Engineer: How does a binder cover a patch of aromatic rings while accommodating the charges around it? That is the problem on this periplasmic protein, where phenylalanines and tyrosines lie near an arginine and several acids.

Target sequence: MKIVFLYFLLMLPSVSFANNISEFFLKFQDSNNYYIYKDKKDKWIYECSVEANRKKNSTNINFVNFDQKNQSIKFSFDTPDQPFYKVTKILKTNPNEYEVYFQDKNMGSNFNFDVTLKNNGISEWIFHAPNEDSENFIDRGFTLVSFNKSPKFNITNKCK

Starting 93-residue minibinder: SIEENKSELKRVITKILSSGDEKKYKKLTSFLAKGLDDETKEKIAKAVEKGAKSKDKEKVAKEIVDIIMKGKEMDDEDLDQLILNLMIHVLMS

Predicted structure:
């Protein structure tokens, strides 16, 4: 009985990591996930394409796609045809804070996004440069809004 | 600011040029040349090739930034997005 209990305790951390990835993806995978920014009047805006080109430009190139089945994320920043990046590990550092790792760390890469979940479907994503480069780069980030049918707060839709 | 983002773009390009990774050089050229005319694309491709062989990576990176800024209008947000794309799609690759 005591030996079986010890083996069970050793397995708990592995299950926790698997749940972190599934838990994280469930927050985004059935949602529309748009980059948002504030205008000069401090109002939230999301937009899908350049307004100056009213012809047949794609309207949904400023979004993030989540593929839960493959545990992969695609970042579209006005640059279509980007690959999906495999998530290798997710650490939950606080109830609403995650470290989302990409690539095999055996290749010497150790970078991640620090993701903070906020109210109303908002999340903040900060690129965390590898430790050896952290003093050479200013962290870059973006803000997402995630919703099914309509945003949960007043936000200007410039995708039309 | 636009000047701060130009400096950061130079630093990111310098890091990529210092990698010694030919695959990263091809990706760098592709991202930088997007939306530019054929003459400017050729200047960028040649500058990246020069940077791959140069001992002064930062000097070549500055030349590349200058080529880009002459080739198209980029505001502070455009530079910020370019920097983030290079970090995600070139440095992470």
């Amino acid at each position: 009985m005591k030996i079986v209990f010890l083996y069970f305790l050793l397995m708990l951390p592995s299950v926790s990591f698997a749940n972190n990835i599934s838990e994280f993806f469930l927050k985004f995978q059935d949602s529309n996930n748009y980059y948002i920014y504030k205008d000069k009047k401090d109002k939230w805006i999301y937009e899908c394409s350049v307004e100056a080109n009213r012809k047949k430009n794609s309207t949904n190139i400023n979004f993030v796609n989540f593929d839960q089945k493959n545990q992969s994320i695609k970042f579209s920043f006005d640059t279509p045809d980007q690959p999906f990046y495999k998530v290798t590990k997710i650490l939950k550092t606080n109830p609403n804070e995650y470290e989302v790792y990409f690539q095999d760390k055996n290749m010497g890469s150790n970078f991640n996004f620090d993701v903070t979940l906020k109210n109303n479907g908002i999340s903040e994503w900060i690129f965390h440069a590898p430790n050896e480069d952290s003093e050479n780069f200013i962290d870059r980030g973006f803000t997402l809004v995630s919703f099914n049918k309509s945003p949960k707060f007043n936000i200007t839709n410039k995708c039309k | 600011s636009i000047e701060e983002n130009k400096s950061e773009l130079k630093r990111v390009i310098t890091k990529i040029l210092s990698s010694g990774d030919e695959k990263k050089y091809k990706k760098l050229t592709s991202f930088l040349a997007k939306g530019l005319d054929d003459e400017t694309k050729e200047k960028i491709a040649k500058a990246v090739e020069k940077g791959a062989k140069s001992k002064d990576k930062e000097k070549v990176a500055k030349e590349i930034v200058d080529i880009i800024m002459k080739g198209k209008e980029m505001d502070d947000e455009d530079l910020d997005q370019l920097i983030l794309n290079l970090m995600i799609h070139v440095l992470m690759s």

Analyst: Every structure and outcome here is predicted, with no measurements behind it.

Engineer: Take p.Asn5Val with p.Glu8Leu, in the binder's first helix. Asn5 hydrogen-bonds to the target's Arg140; Glu8 touches that arginine and bonds to the target's Ile138 backbone. Stronger binder or weaker?

Analyst: Neither; predicted binding is equivalent, so the start remains the working design. Both hydrogen bonds go, suggesting they are dispensable, while Leu8 still rests against Arg140.

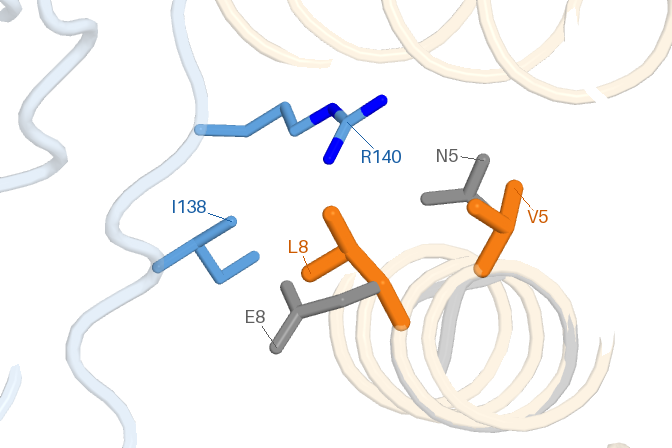
Changes p.Glu8Leu and p.Asn5Val near target Ile138 and Arg140, with the old binder overlaid on the new pose; old side chains are gray, new ones orange and target residues blue. Dashes in these pictures mark polar contacts in a single prediction; the discussion ignores those that don't recur across predictions.

Engineer: Next are p.Glu8Val and p.Asn85Ile. Asn85, in the binder's fifth helix, lies against the target's Phe77. Do they improve, impair or maintain binding?

Analyst: They are predicted to maintain it, and neither is kept. Val8 touches the target's Arg140 and Ile85 its Phe77, so the greasier side chains find no new partners.

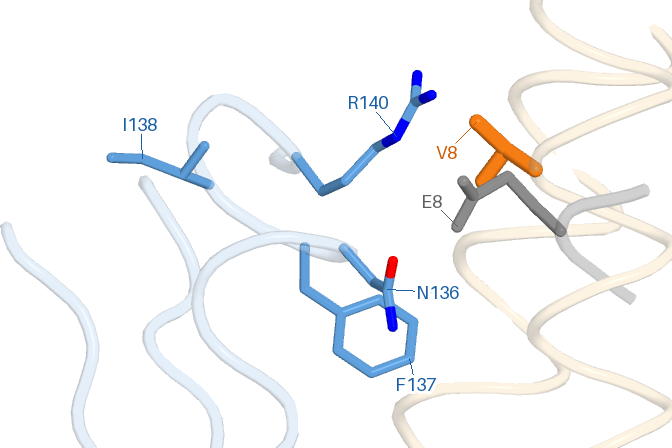
Change p.Glu8Val beside target Asn136, Phe137, Ile138 and Arg140.

Engineer: How is binding affected by p.Glu8Met with p.Ile88Gln? Ile88, on helix five, nestles among the target's Phe75, Phe77, Tyr85 and Phe113.

Analyst: Very negatively, by prediction; no reliable complex emerges. Burying a polar amide among those rings is the likelier problem, though the changes aren't separated.

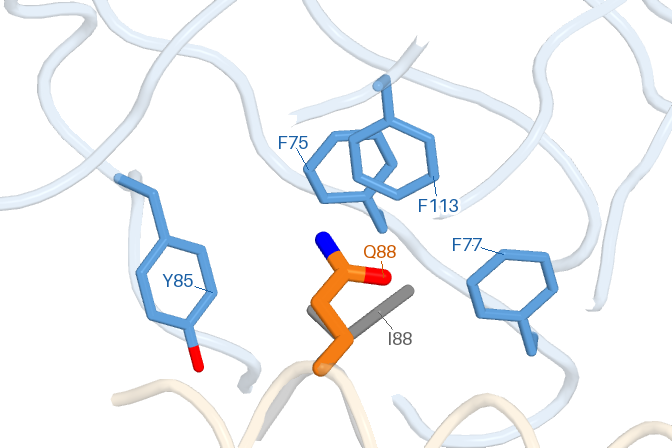
Change p.Ile88Gln, placed on the earlier pose, among target Phe75, Phe77, Tyr85 and Phe113.

Engineer: Is complex formation favoured by p.Gln81Leu with p.Asn85Ser? Gln81, also on helix five, only grazes the target's Phe77 and Asp78.

Analyst: Favoured, in the prediction, making this the working design. Leu81 settles against the target's Phe63, Phe77 and Asp78, while Ser85 hardly engages. The binder's Lys34 gains a salt bridge to that aspartate. Covering more aromatic surface plausibly contributes.

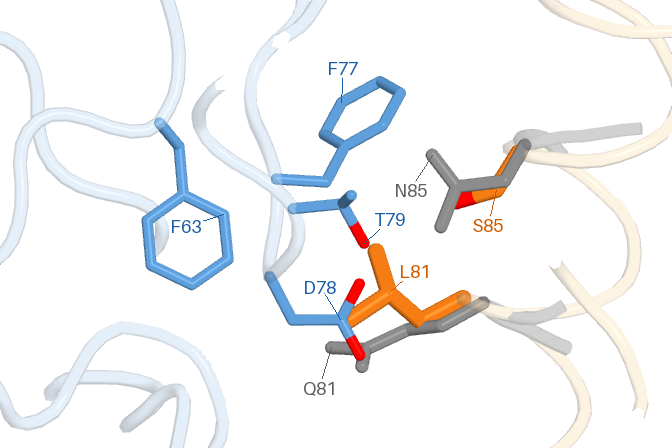
Changes p.Gln81Leu and p.Asn85Ser near target Phe63, Phe77, Asp78 and Thr79.

Engineer: Do p.Glu8Arg and p.Val12Phe help or harm? Both sit in helix one, touching the target's Phe137.

Analyst: They harm predicted binding greatly. The pose shifts: Phe12 still meets Phe137, but Arg8 loses its predecessor's contacts. Repulsion from the target's Arg140, extra bulk at 12, or both could be responsible.

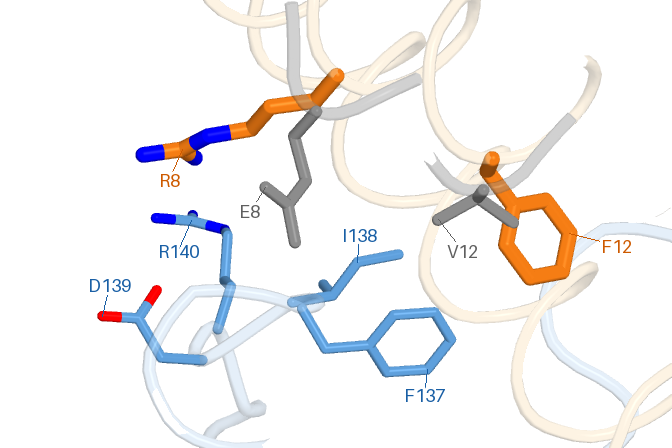
Changes p.Glu8Arg and p.Val12Phe near target Phe137, Ile138, Asp139 and Arg140.

Engineer: Consider p.Arg11Lys and p.Glu77Asp. The binder's Arg11 bonds to the target's Asn136 backbone; its Glu77 brushes the target's Glu47. Stronger or weaker?

Analyst: Neither, as modelled, so the working design stands. Lys11 drops the bond and Asp77 sits near Glu47. Both changes preserve charge, perhaps explaining the indifference.

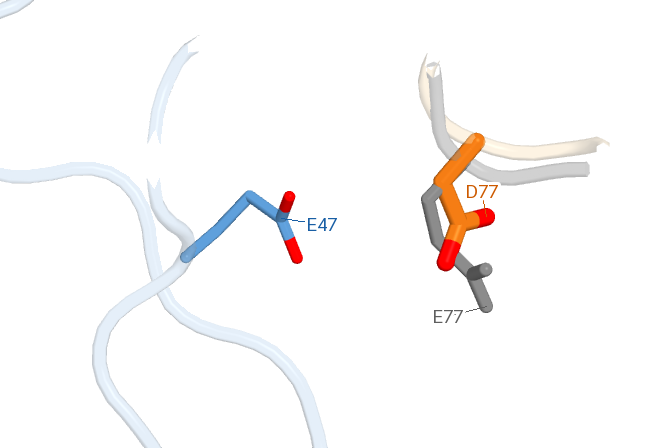
Change p.Glu77Asp beside target Glu47.

Engineer: What is your estimate for p.Lys15Asp with p.Phe31Ile? Lys15, on helix one, forms a salt bridge with the target's Asp133; Phe31, on helix two, touches its Thr79.

Analyst: They likely impair binding. The bridge disappears, as expected with two acids, and Ile31 makes no lasting contact. Either loss could matter.

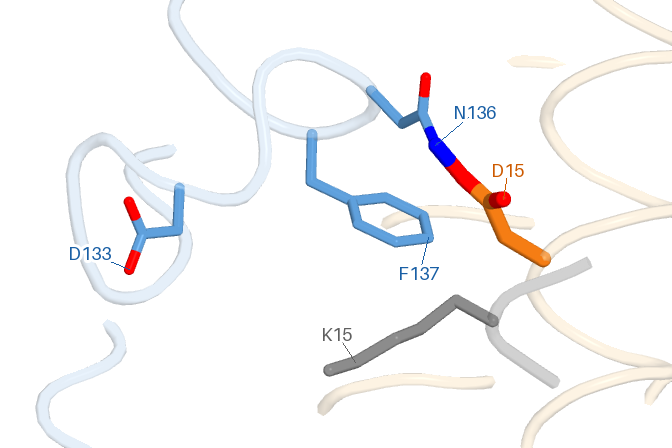
Change p.Lys15Asp near target Asp133, Asn136 and Phe137.

Engineer: How do p.Asn5Arg, p.Asp80Pro and p.Leu81Phe affect binding? Asn5 and Asp80 both engage the target's Arg140, and Leu81 covers its Phe63 and Phe77.

Analyst: Very negatively; the prediction gives no dependable pose. Proline could disrupt helix five, arginine could repel Arg140, and phenylalanine could crowd its neighbours.

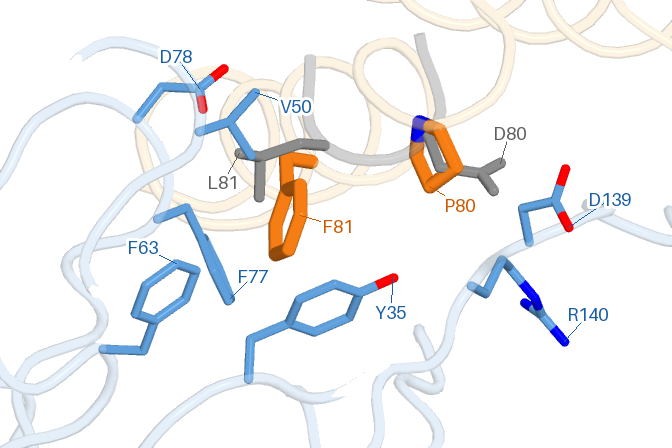
Changes p.Leu81Phe and p.Asp80Pro with target Tyr35, Phe63, Phe77 and Arg140.

Engineer: Do p.Gly35Tyr, p.Leu84Phe and p.Met92Trp favour the complex? Gly35, in a binder loop, has no steady partner. On helix five, Leu84 touches the target's Phe77, Phe127 and Phe142, and Met92 its Phe111 and Pro130.

Analyst: They disfavour it, computationally. Yet all three rings find partners, with Trp92 hydrogen-bonding to the target's Asp133. The binder's Lys34 loses its polar links, but the contacts don't readily explain the decline.

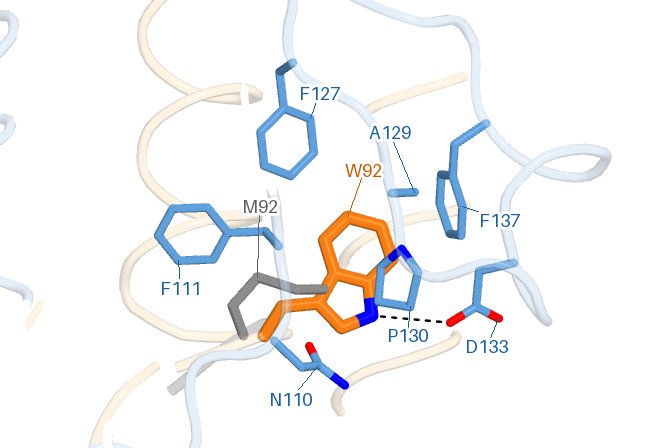
Change p.Met92Trp near target Phe111, Phe127, Pro130, Asp133 and Phe137.

Engineer: Do p.Lys15Glu, p.Lys34His and p.Leu84Lys help or harm? The lysines pair with the target's Asp133 and Asp78 respectively, and Leu84 lies among its phenylalanines.

Analyst: They harm predicted binding severely, leaving no credible pose. Burying a charge at 84 is probably costly, and both salt bridges are at risk too.

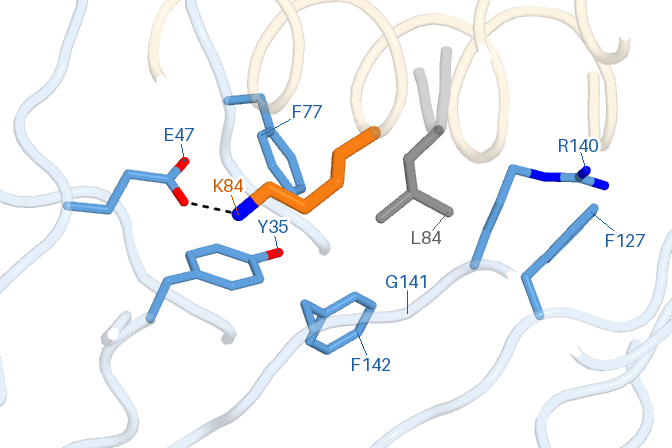
Change p.Leu84Lys among target Phe77, Phe127, Arg140 and Phe142.

Engineer: Now p.Leu36Met, p.Asp80Asn and p.Met87Leu. Loop residue Leu36 has no regular partner, Asp80 forms a salt bridge with the target's Arg140, and Met87 touches its Phe127 and Phe137. Stronger or weaker?

Analyst: A stronger binder, by prediction, and the new working design. Met36 stays unengaged and Leu87 keeps both rings. Asn80 hydrogen-bonds to the target's Tyr35, Arg140 and Gly141 backbone. An amide both donates and accepts, which may suit this spot, though its contribution isn't isolated.

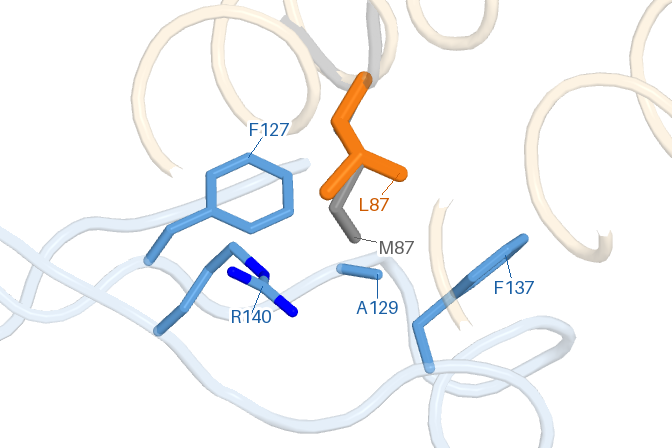
Change p.Met87Leu near target Phe127, Ala129, Phe137 and Arg140.

Engineer: Estimate the effect of p.Glu77Asn with p.Ser93Tyr. Glu77 now bonds to the target's Tyr35 and touches its Tyr37; the binder's terminal Ser93 skims the surface.

Analyst: They likely maintain binding, and aren't retained. Asn77 preserves the bond. Tyr93 reaches the target's Pro83 and Lys105, apparently too peripheral to add much.

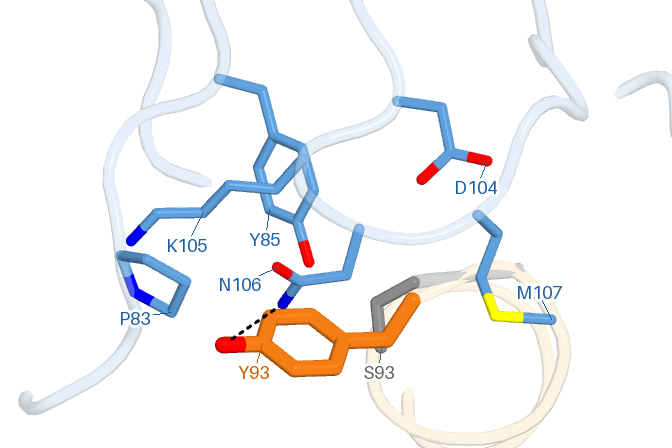
Change p.Ser93Tyr near target Pro83, Tyr85, Asp104 and Lys105.

Engineer: How is binding affected by p.Glu8Asp, p.Glu77Asn and p.Asp78Gln? Glu8 lies along the target's Phe137, Ile138 and Arg140, Glu77 bonds to its Tyr35, and the binder's Asp78 sits near its Glu47.

Analyst: Positively, in the model; all three enter the working design. Asp8 forms a salt bridge with Arg140, Asn77 keeps its bond, and Gln78 removes a like-charge pairing. Better charge matching is a reasonable inference.

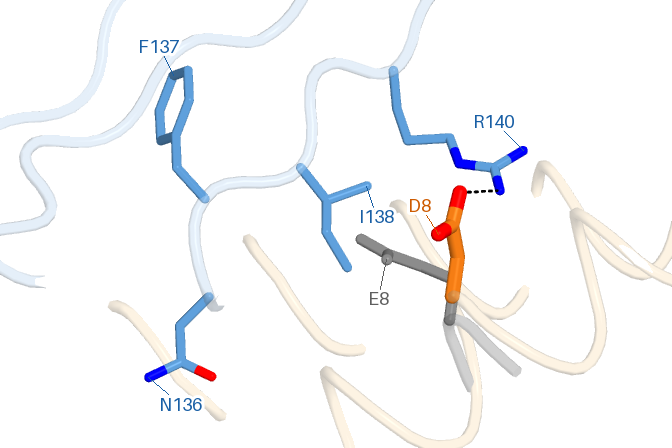
Change p.Glu8Asp beside target Asn136, Phe137, Ile138 and Arg140.

Engineer: Is the complex favoured by p.Asn5Asp, p.Asn80Gln and p.Met92Val? Asn5 bonds to the target's Arg140, Asn80 holds its hydrogen-bond network, and Met92 touches the target's Phe111 and Ala129.

Analyst: Disfavoured, as predicted. Asp5 gains a salt bridge to Arg140 and Val92 stays in contact, but Gln80 loses the network. The longer amide may simply be misplaced.

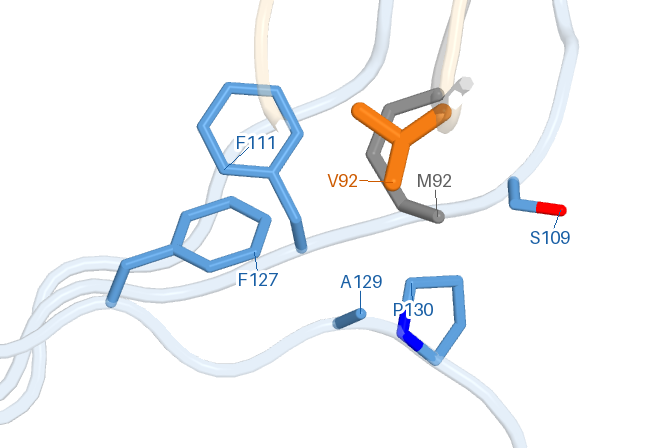
Change p.Met92Val near target Phe111, Phe127, Ala129 and Pro130.

Engineer: Do p.Asp8Ala and p.Ile88Gly help or harm? Asp8 pairs with the target's Arg140, and Ile88 sits within its aromatic cluster.

Analyst: They harm predicted binding greatly. Both replacements scarcely reach the target. Glycine presumably leaves a cavity and loosens the helix, compounding the lost salt bridge.

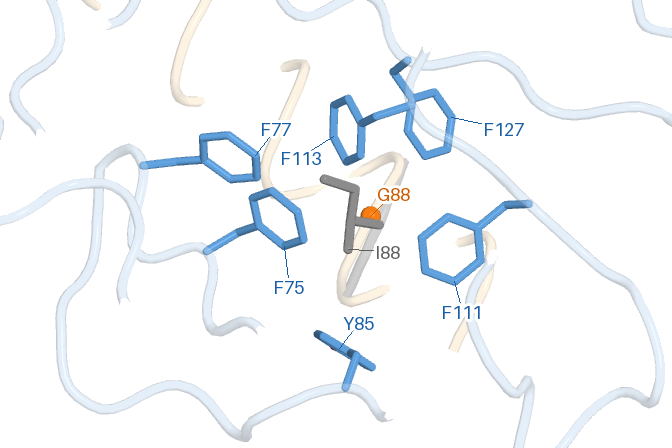
Change p.Ile88Gly among target Phe75, Phe77, Tyr85, Phe113 and Phe127.

Engineer: Take p.Glu4Arg, p.Leu81Asp and p.Ile83Phe. Glu4 grazes the target's Arg140, Ile83 leans on it, and Leu81 touches the target's Tyr35, Glu47, Phe63 and Phe77. Stronger or weaker?

Analyst: Far weaker, by prediction. Arg4 approaches Arg140, while Asp81 leaves the rings and faces Glu47. Phe83 adds the target's Phe137, but repulsion and lost packing probably dominate.

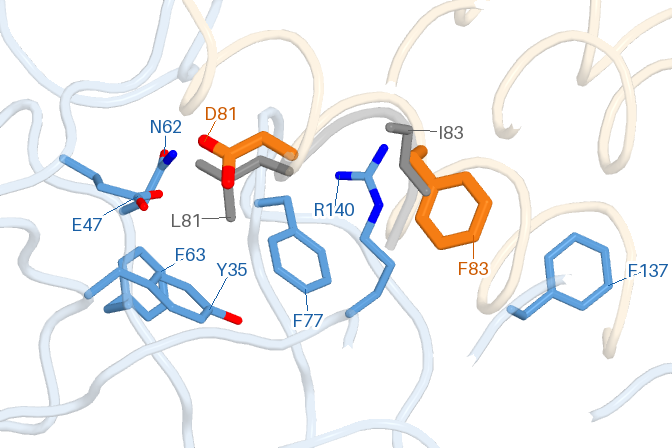
Changes p.Leu81Asp and p.Ile83Phe with target Glu47, Phe63, Phe77, Phe137 and Arg140.

Engineer: What do you expect from p.Phe31Val with p.His89Ser? Phe31 touches the target's Thr79 and Gln82. His89, on helix five, packs against and bonds to its Gln82, Tyr85 and Phe75, the last through the backbone.

Analyst: They likely impair binding. Val31 retains only Thr79, and Ser89 only the Gln82 bond. The smaller side chains seem unable to span these surfaces.

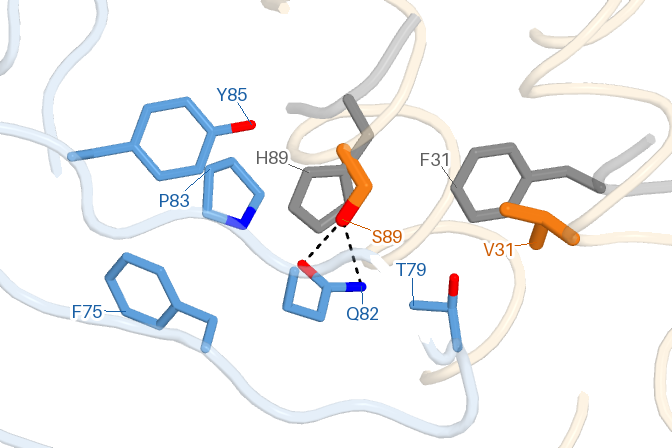
Changes p.His89Ser and p.Phe31Val near target Phe75, Thr79, Gln82 and Tyr85.

Engineer: Which design comes out best overall?

Analyst: The one combining p.Glu8Asp, p.Leu36Met, p.Glu77Asn, p.Asp78Gln, p.Asp80Asn, p.Gln81Leu, p.Asn85Ser and p.Met87Leu. It is predicted to bind far better than the start, with a confidently modelled interface.

Its sequence: SIEENKSDLKRVITKILSSGDEKKYKKLTSFLAKGMDDETKEKIAKAVEKGAKSKDKEKVAKEIVDIIMKGKEMDDNQLNLLILSLLIHVLMS

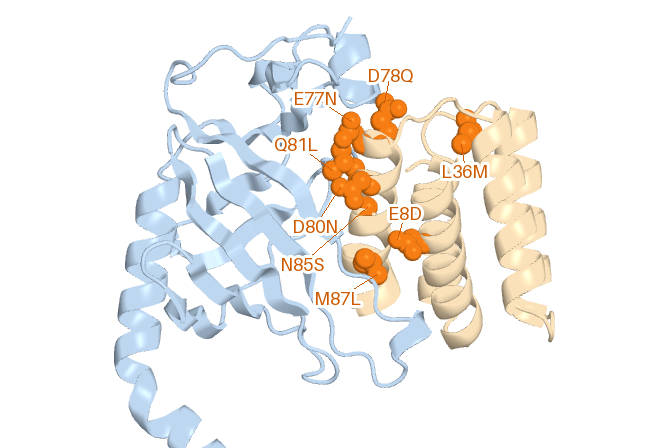
The final complex, with the target pale blue, the binder pale orange and side chains differing from the start as orange spheres.

Engineer: So what does this target want from a binder?

Analyst: The predictions favour a helix laying aliphatic side chains into the aromatic patch: binder Leu81, Leu84, Leu87, Ile88 and Met92. Around them, they favour His89 for both packing and hydrogen bonds, Phe31 at the edge, a short amide at 80, an acid at 8 facing the target's Arg140, and neutral residues at 77 and 78 near its Glu47.

They argue against polar or charged residues at binder positions 81, 84 and 88, proline or glycine within that helix, positive charges approaching Arg140, and reversing the charge of binder Lys15. Bigger rings bring no predicted gain merely by touching more. Because the changes come in groups, each single-position preference remains an inference.